Tuning a nanobody against an Aeropyrum winged helix protein

The target is an ArnR1-like winged helix-turn-helix domain-containing protein from Aeropyrum, possibly just one domain of it. Its site spans strands, a neighboring loop and parts of the helices.

Target sequence: MEGLIYAVLKAIGENGVLTPGDAVRLVSAPRYRVLAAFQVLEELGLAETIYSRGSHKVFALTSLGRKVLLAVENGLTIRGLLEEGVERASPTLSEASSADQVISSGT

Starting nanobody: QVQLQESGGGLVQPGGSLRLSCAASGSDDRIVLMGWYRQAPGKQRELVAAIALDGRAVYADSVKGRFTISRDNAKNTVYLQMNSLKPEDTAVYYCTAIPEDDFGRYWGQGTQVTVSS

Structure prediction before any mutation:
Amino acid sequence: MEGLIYAVLKAIGENGVLTPGDAVRLVSAPRYRVLAAFQVLEELGLAETIYSRGSHKVFALTSLGRKVLLAVENGLTIRGLLEEGVERASPTLSEASSADQVISSGT
Amino acid sequence: QVQLQESGGGLVQPGGSLRLSCAASGSDDRIVLMGWYRQAPGKQRELVAAIALDGRAVYADSVKGRFTISRDNAKNTVYLQMNSLKPEDTAVYYCTAIPEDDFGRYWGQGTQVTVSS
């Protein structure tokens, strides 16, 4: 799923808007796995459905999704970005936030 | 079965405006997504803007605040208002549509937009 999540994220970013049928062809994965990847991306706020009726869906990246794609292509990981977000949100885990510094040095 | 006819391209000075139109014909079904992609020489085709049947729109970051997409559902026509044009907006602009019945992606033949002093 990790490789498929990135592949689907990248496919949406490169194609702008994407149907599940488009994604199946582009990433060569079974439709149910593609739909699961879209659901994960949507729940994480990285993709959004701009049309949905039954199994007919059209997806686009959110602003956050585009930022995440850029970060991953620049060598960061989705897990690393999530860990940094948790540390910024918890004052007891960090005396001073270095998330801006880490993000800047990671690009 | 869906046929797309673009119009409104041309030559314009930097800072100028153009309005692209694209009419879809050949289907009685709802067109659930309409939009615009562009392709400059030597580059990949990229999304400019897309609009769903209910009016929800998405834009490429490079055009936000300068371009506005809209649609007239009664005429199955999509419009792209392009303001504050820059030389980097020079490309062939392609209309795209996704009808509900086959959920296939259709393309127009393209219209040239050139932004040059």

The strands present target Glu48, Thr49, Ile50, Tyr51, Arg53, His56, Lys57, Val58 and Ala60. The loop supplies Gly16, Val17 and Thr19, and the helices Asn15, Ser63 and Arg66. Numbering is sequential along each chain, not by an antibody scheme, and residues are the nanobody's unless marked as the target's. Every structure here, and every verdict on binding, is computed rather than measured.

The first mutant, Ala52→Ser + Leu53→Ile + Asp101→Glu + Arg105→Pro, is predicted to bind far worse than the start. In CDR2, Ser52 gains a hydrogen bond to the target's Ile50 backbone, and both it and Ile53 rest against target Tyr51. In CDR3, however, Pro105 gives up arginine's salt bridge to target Asp22 and its hydrogen bond to the target's Val17 backbone, while Phe103 leaves target Tyr51. Proline may distort this loop.

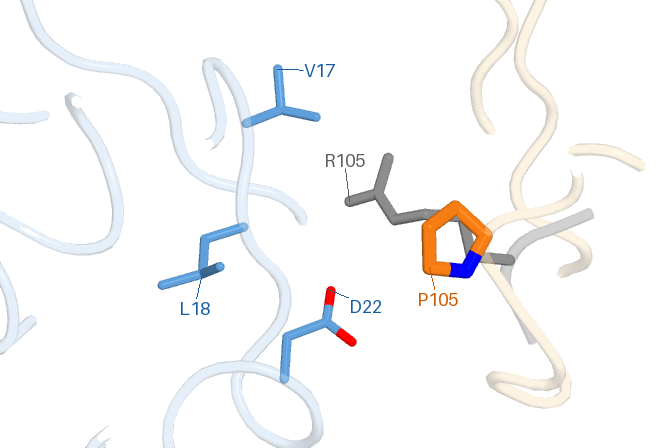
Arg105→Pro near target Val17, Leu18 and Asp22, with the old side chain gray, the new one orange and target residues blue. In every panel, a dashed line is a polar contact in that particular model; some don't hold up in repeat predictions, and the text doesn't count them.

Arg56→Gln + Ile98→Leu is far inferior by the score, and yields no reliable complex. Arg56 hydrogen-bonds to the target's Thr49 backbone and lies against target Ile50, whereas Ile98 only grazes the target. Shorter, neutral glutamine may be a poor stand-in.

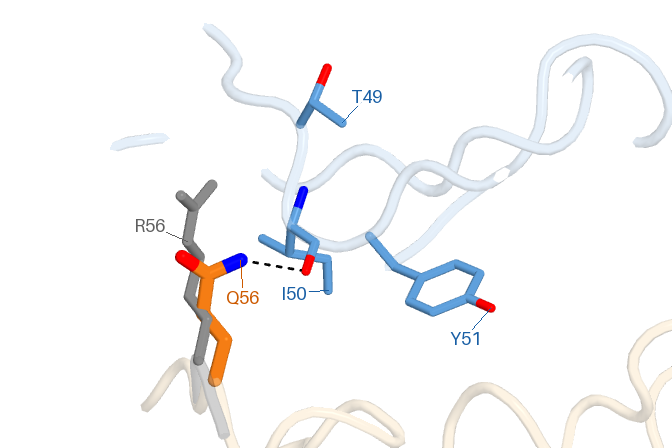
Arg56→Gln beside target Thr49, Ile50 and Tyr51.

Ala52→His + Arg56→Ile + Val58→Phe + Glu100→Lys is expected to be a much weaker binder. Its placement is uncertain, so only the old contacts offer clues. Larger rings could crowd target Ile50, and lysine puts a positive charge where Glu100 pairs with target Arg53.

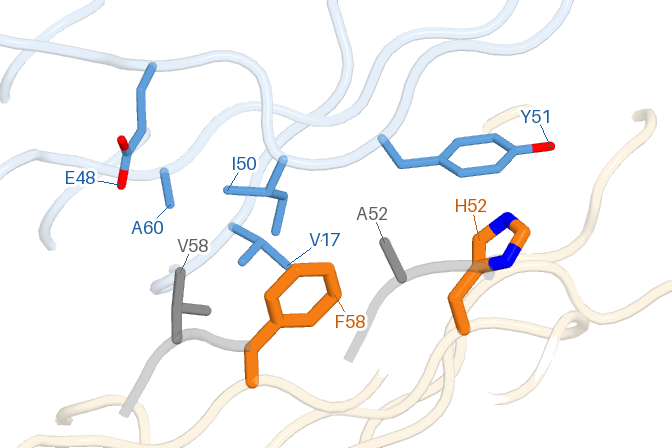
Val58→Phe and Ala52→His around target Ile50, Tyr51 and Ala60.

Arg56→Tyr + Ile98→Leu underperforms badly in silico, with no dependable binding geometry. Tyrosine trades a flexible, charged chain for a rigid ring beside target Thr49 and Ile50. Because Leu98 accompanies both this and the glutamine substitution, neither position can be blamed alone.

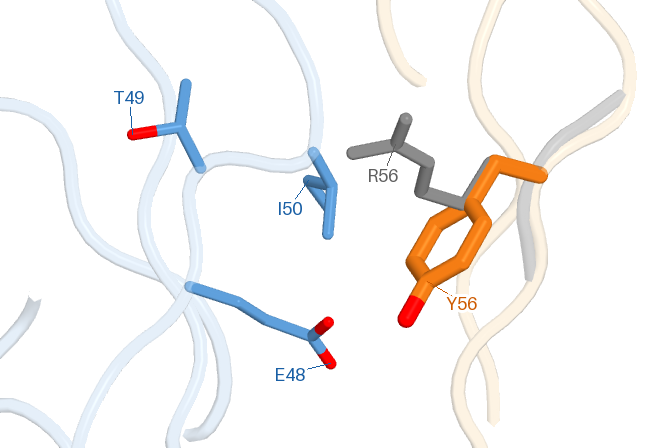
Arg56→Tyr, laid onto the earlier design's pose, near target Glu48, Thr49 and Ile50.

Val58→Tyr + Phe103→Tyr is predicted to be very harmful, and the nanobody cannot be placed with confidence. Val58 fits against target Ile50 and Ala60, while Phe103 nestles among target Thr19, Tyr51, His56, Lys57 and Val58. Either spot may lack room for extra bulk or a hydroxyl.

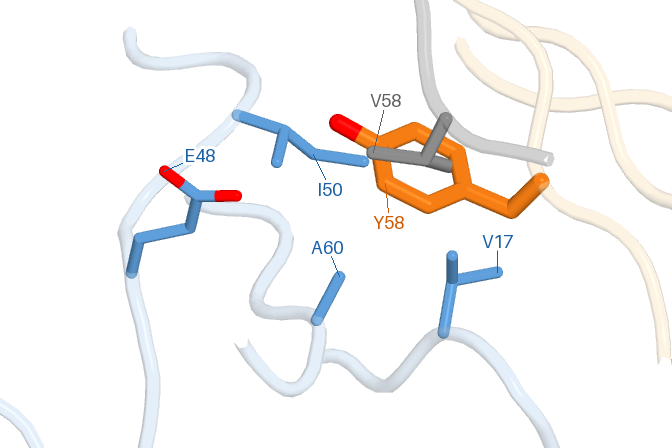
Val58→Tyr beside target Val17, Glu48, Ile50 and Ala60.

With Ala50→Ser + Arg56→Phe + Phe103→Tyr + Arg105→Met, predicted binding falls sharply and no trustworthy pose emerges. Phenylalanine and methionine cannot reproduce the arginines' side-chain hydrogen bonding, and Tyr103 again adds a polar group to a closely packed ring.

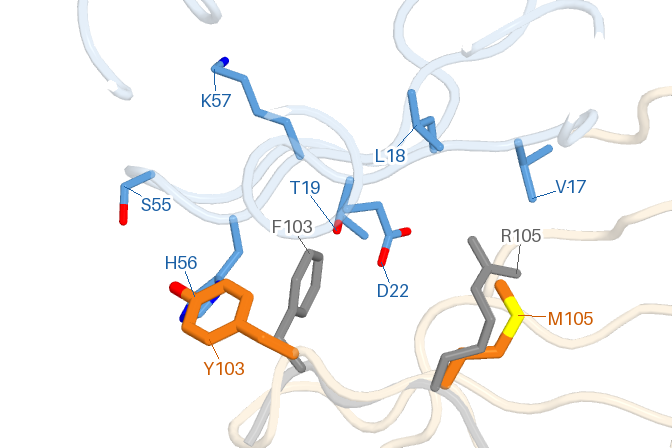
Phe103→Tyr and Arg105→Met, laid onto the earlier design's pose, near target Thr19, Asp22 and His56.

Leu33→Arg + Ile98→Val is far inferior to the running best by the score, leaving the complex ill defined. Leu33, in CDR1, covers target Ile50 and Val58. Arginine would bring a charge onto that hydrophobic patch, a plausible cost.

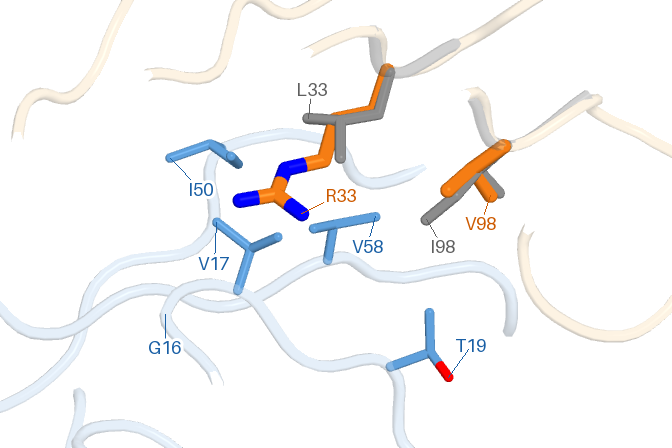
Leu33→Arg and Ile98→Val, laid onto the earlier design's pose, near target Thr19, Ile50 and Val58.

Val32→Ala + Ala52→Tyr + Glu100→Asp + Phe103→His is predicted to bind much worse, without a convincing docked structure. Val32, Glu100 and Phe103 all touch target Tyr51, so shrinking them together could strip support from that ring. Tyr52 may also be too large.

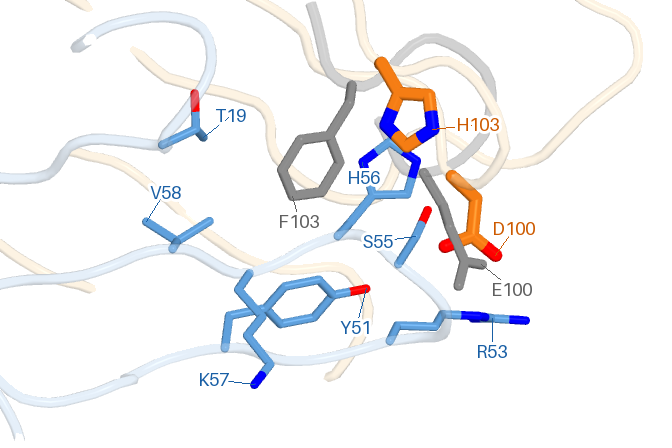
Glu100→Asp and Phe103→His near target Tyr51, Arg53 and His56.

For Leu33→Glu + Glu100→Met, the expectation is a far weaker binder, and its position on the target is unresolved. Glutamate probably suits the nonpolar patch at target Ile50 and Val58 no better than arginine. Methionine cannot keep Glu100's salt bridge to target Arg53 or its hydrogen bond to target Tyr51.

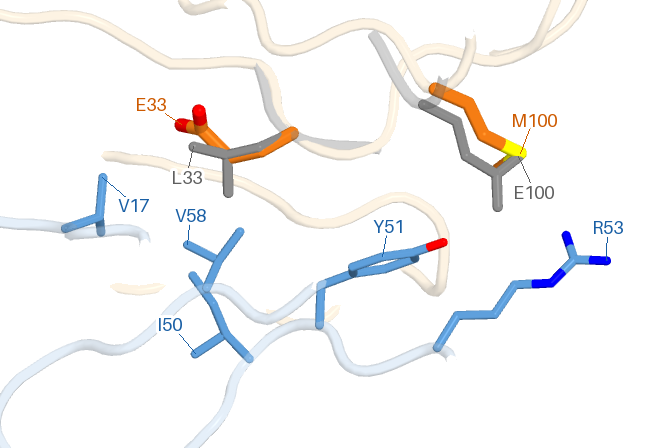
Glu100→Met and Leu33→Glu, laid onto the earlier design's pose, near target Ile50, Tyr51 and Arg53.

Arg30→Leu + Leu33→Phe + Glu100→Val + Phe103→Tyr underperforms by a wide margin in silico and gives no credible pose. Leu30 removes a positive charge near target Arg53, but Val100 removes the acid that pairs with it. Phe33 and Tyr103 may also overfill the space around target Val58.

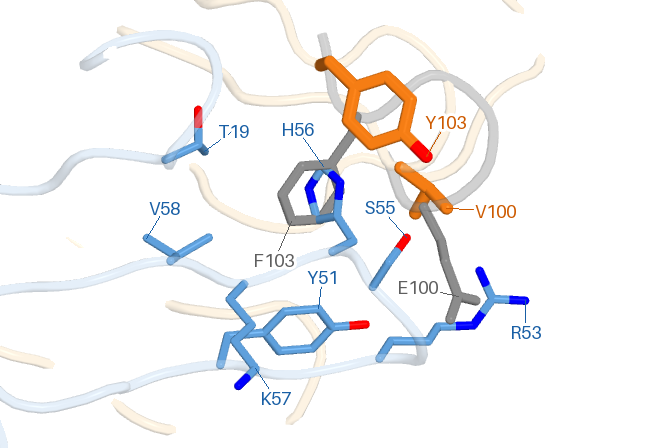
Phe103→Tyr and Glu100→Val near target Tyr51, Arg53 and Val58.

Leu53→Ile + Arg56→Lys is predicted to bind better. Lys56 keeps arginine's contacts with the target's Thr49 backbone and Ile50, and adds a salt bridge to target Glu48. Ile53 leans on target Tyr51, where leucine had no lasting contact. Either gain could contribute, and both substitutions enter the running best.

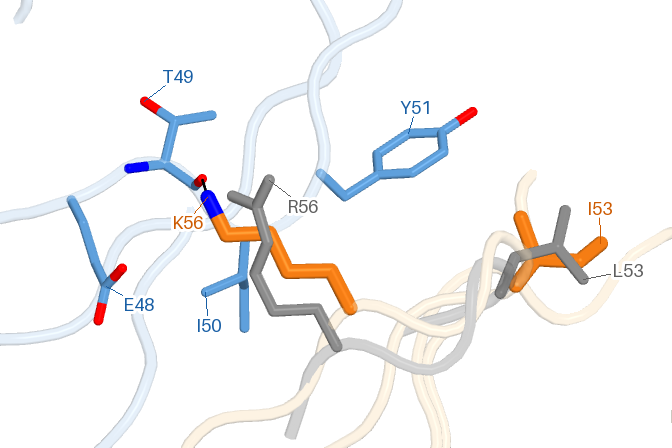
Arg56→Lys and Leu53→Ile along target Glu48, Thr49, Ile50 and Tyr51.

Against this new running best, Leu33→Ile + Phe103→His is inferior by the score. Ile33 still covers target Ile50 and Val58, but His103 holds none of phenylalanine's contacts steadily. The smaller, more polar ring is the likelier cause.

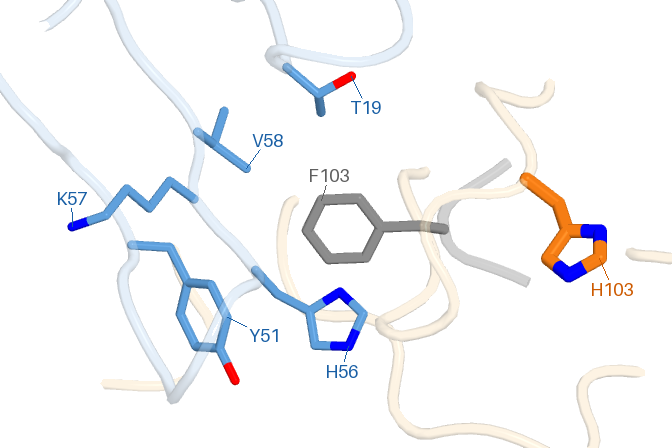
Phe103→His among target Thr19, Tyr51, His56, Lys57 and Val58.

Ala50→Asn + Lys56→Leu is predicted to be severely harmful, and the model settles on no reliable arrangement. Leucine cannot bridge to target Glu48 or donate a side-chain hydrogen bond to target Thr49. Asparagine adds polar bulk where alanine just brushes target Val17.

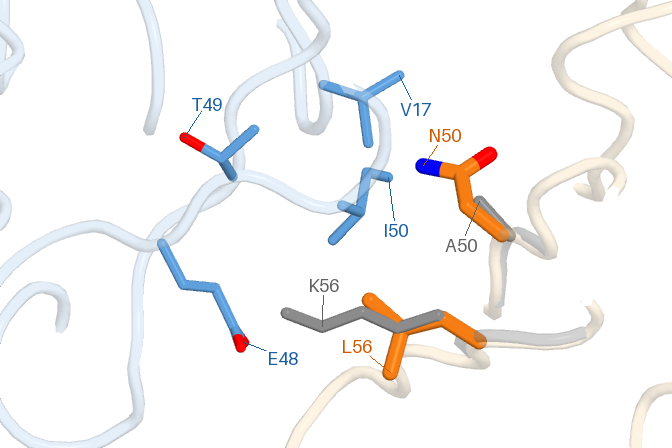
Lys56→Leu and Ala50→Asn, laid onto the earlier design's pose, near target Val17, Glu48 and Thr49.

Ala52→Ser + Asp101→Glu outperforms the running best in silico, and both are kept. Serine turns alanine's glancing contact into a hydrogen bond with the target's Ile50 backbone. Position 101 has no stable contact either way, so serine is the more evident explanation. The running best now shares all of the first mutant's substitutions except Pro105, which casts suspicion on that proline, although Lys56 also differs.

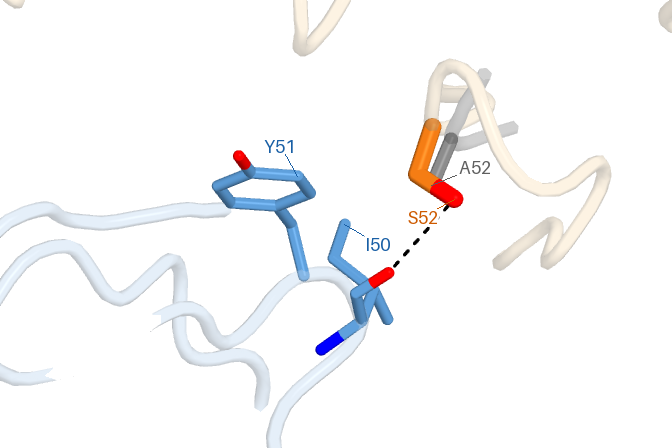
Ala52→Ser beside target Ile50 and Tyr51.

Leu33→Val + Asp54→Glu + Phe103→Gln + Arg105→Phe is expected to be a weaker binder. Val33 retains leucine's partners, Glu54 reaches target Tyr51, and Phe105 trades arginine's polar bonds for packing on target Val17. Gln103, however, merely skims target His56. These gains, and others at Tyr37, Asp61 and Ile98, apparently cannot offset the losses.

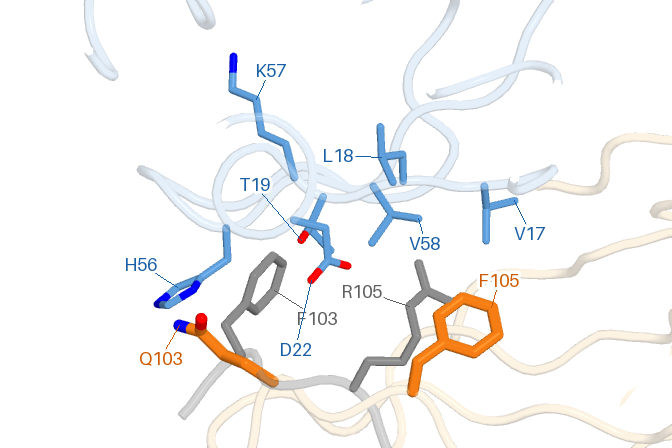
Phe103→Gln and Arg105→Phe near target Val17, Asp22 and His56.

Arg30→Ile + Tyr59→Asp + Gly104→Gln + Arg105→Gln is superior by the score and becomes the running best. Ile30 removes the like-charge pairing with target Arg53. Asp59 lightly touches target Arg66, framework Lys64 no longer sits close to that arginine, and Tyr37 gains packing on target Gly16. Gln104 makes no persistent contact, and Gln105 gives up arginine's bonds to target Asp22 and Val17, which thus appear dispensable here. Reduced repulsion is a reasonable explanation, though no substitution is tested alone.

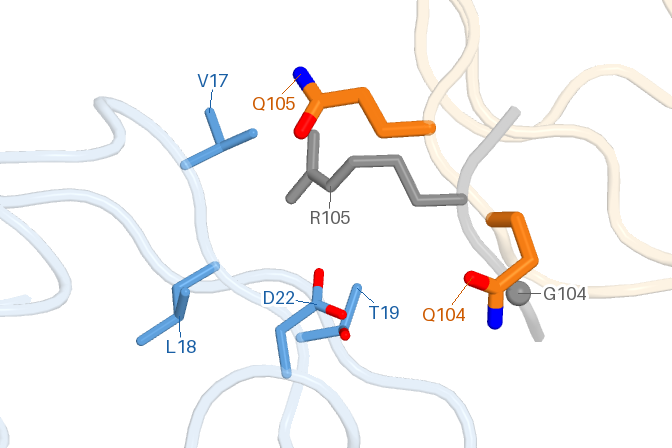
Arg105→Gln and Gly104→Gln near target Val17, Thr19 and Asp22.

The best design overall carries Arg30→Ile + Ala52→Ser + Leu53→Ile + Arg56→Lys + Tyr59→Asp + Asp101→Glu + Gly104→Gln + Arg105→Gln. It is predicted to bind far better than the start, with a confidently modelled interface.

Final sequence: QVQLQESGGGLVQPGGSLRLSCAASGSDDIIVLMGWYRQAPGKQRELVAAISIDGKAVDADSVKGRFTISRDNAKNTVYLQMNSLKPEDTAVYYCTAIPEEDFQQYWGQGTQVTVSS

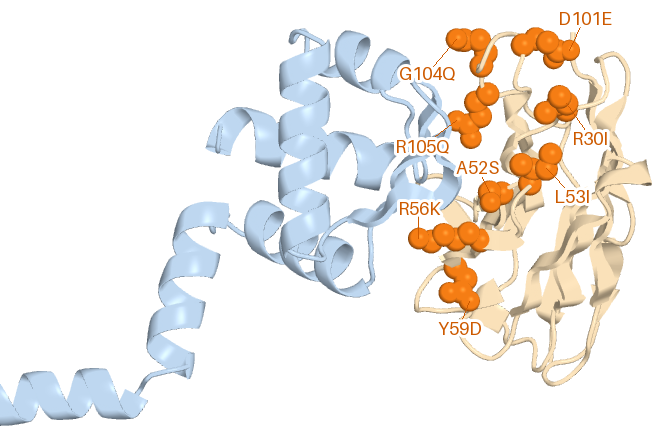
The whole final complex, with the target pale blue, the nanobody pale orange and side chains that differ from the start as orange spheres.

The predictions favor a binder that covers the target's Ile50, Tyr51 and Val58 with moderately sized hydrophobic side chains, here Val32, Leu33, Ile53 and Val58, and fills the space beside target Thr19 and His56 with Phe103. Along the strand, they favor a small hydrogen-bond donor at 52 for the target's Ile50 backbone, and lysine at 56 for target Glu48 and Thr49. From the framework, Tyr37 and Leu47 hold the target's Asn15 to Val17 stretch, while Asp61 pairs with target Ser63 and Arg66. Glu100 is retained, but its starting contacts are absent from the final interface.

The predictions disfavor charge at 33, large rings at 52 or 58, uncharged residues at 56, tyrosine, histidine or glutamine at 103, and probably proline at 105. They also suggest keeping positive charge away from target Arg53 and Arg66. Since every mutant combines substitutions, each of these preferences remains an inference.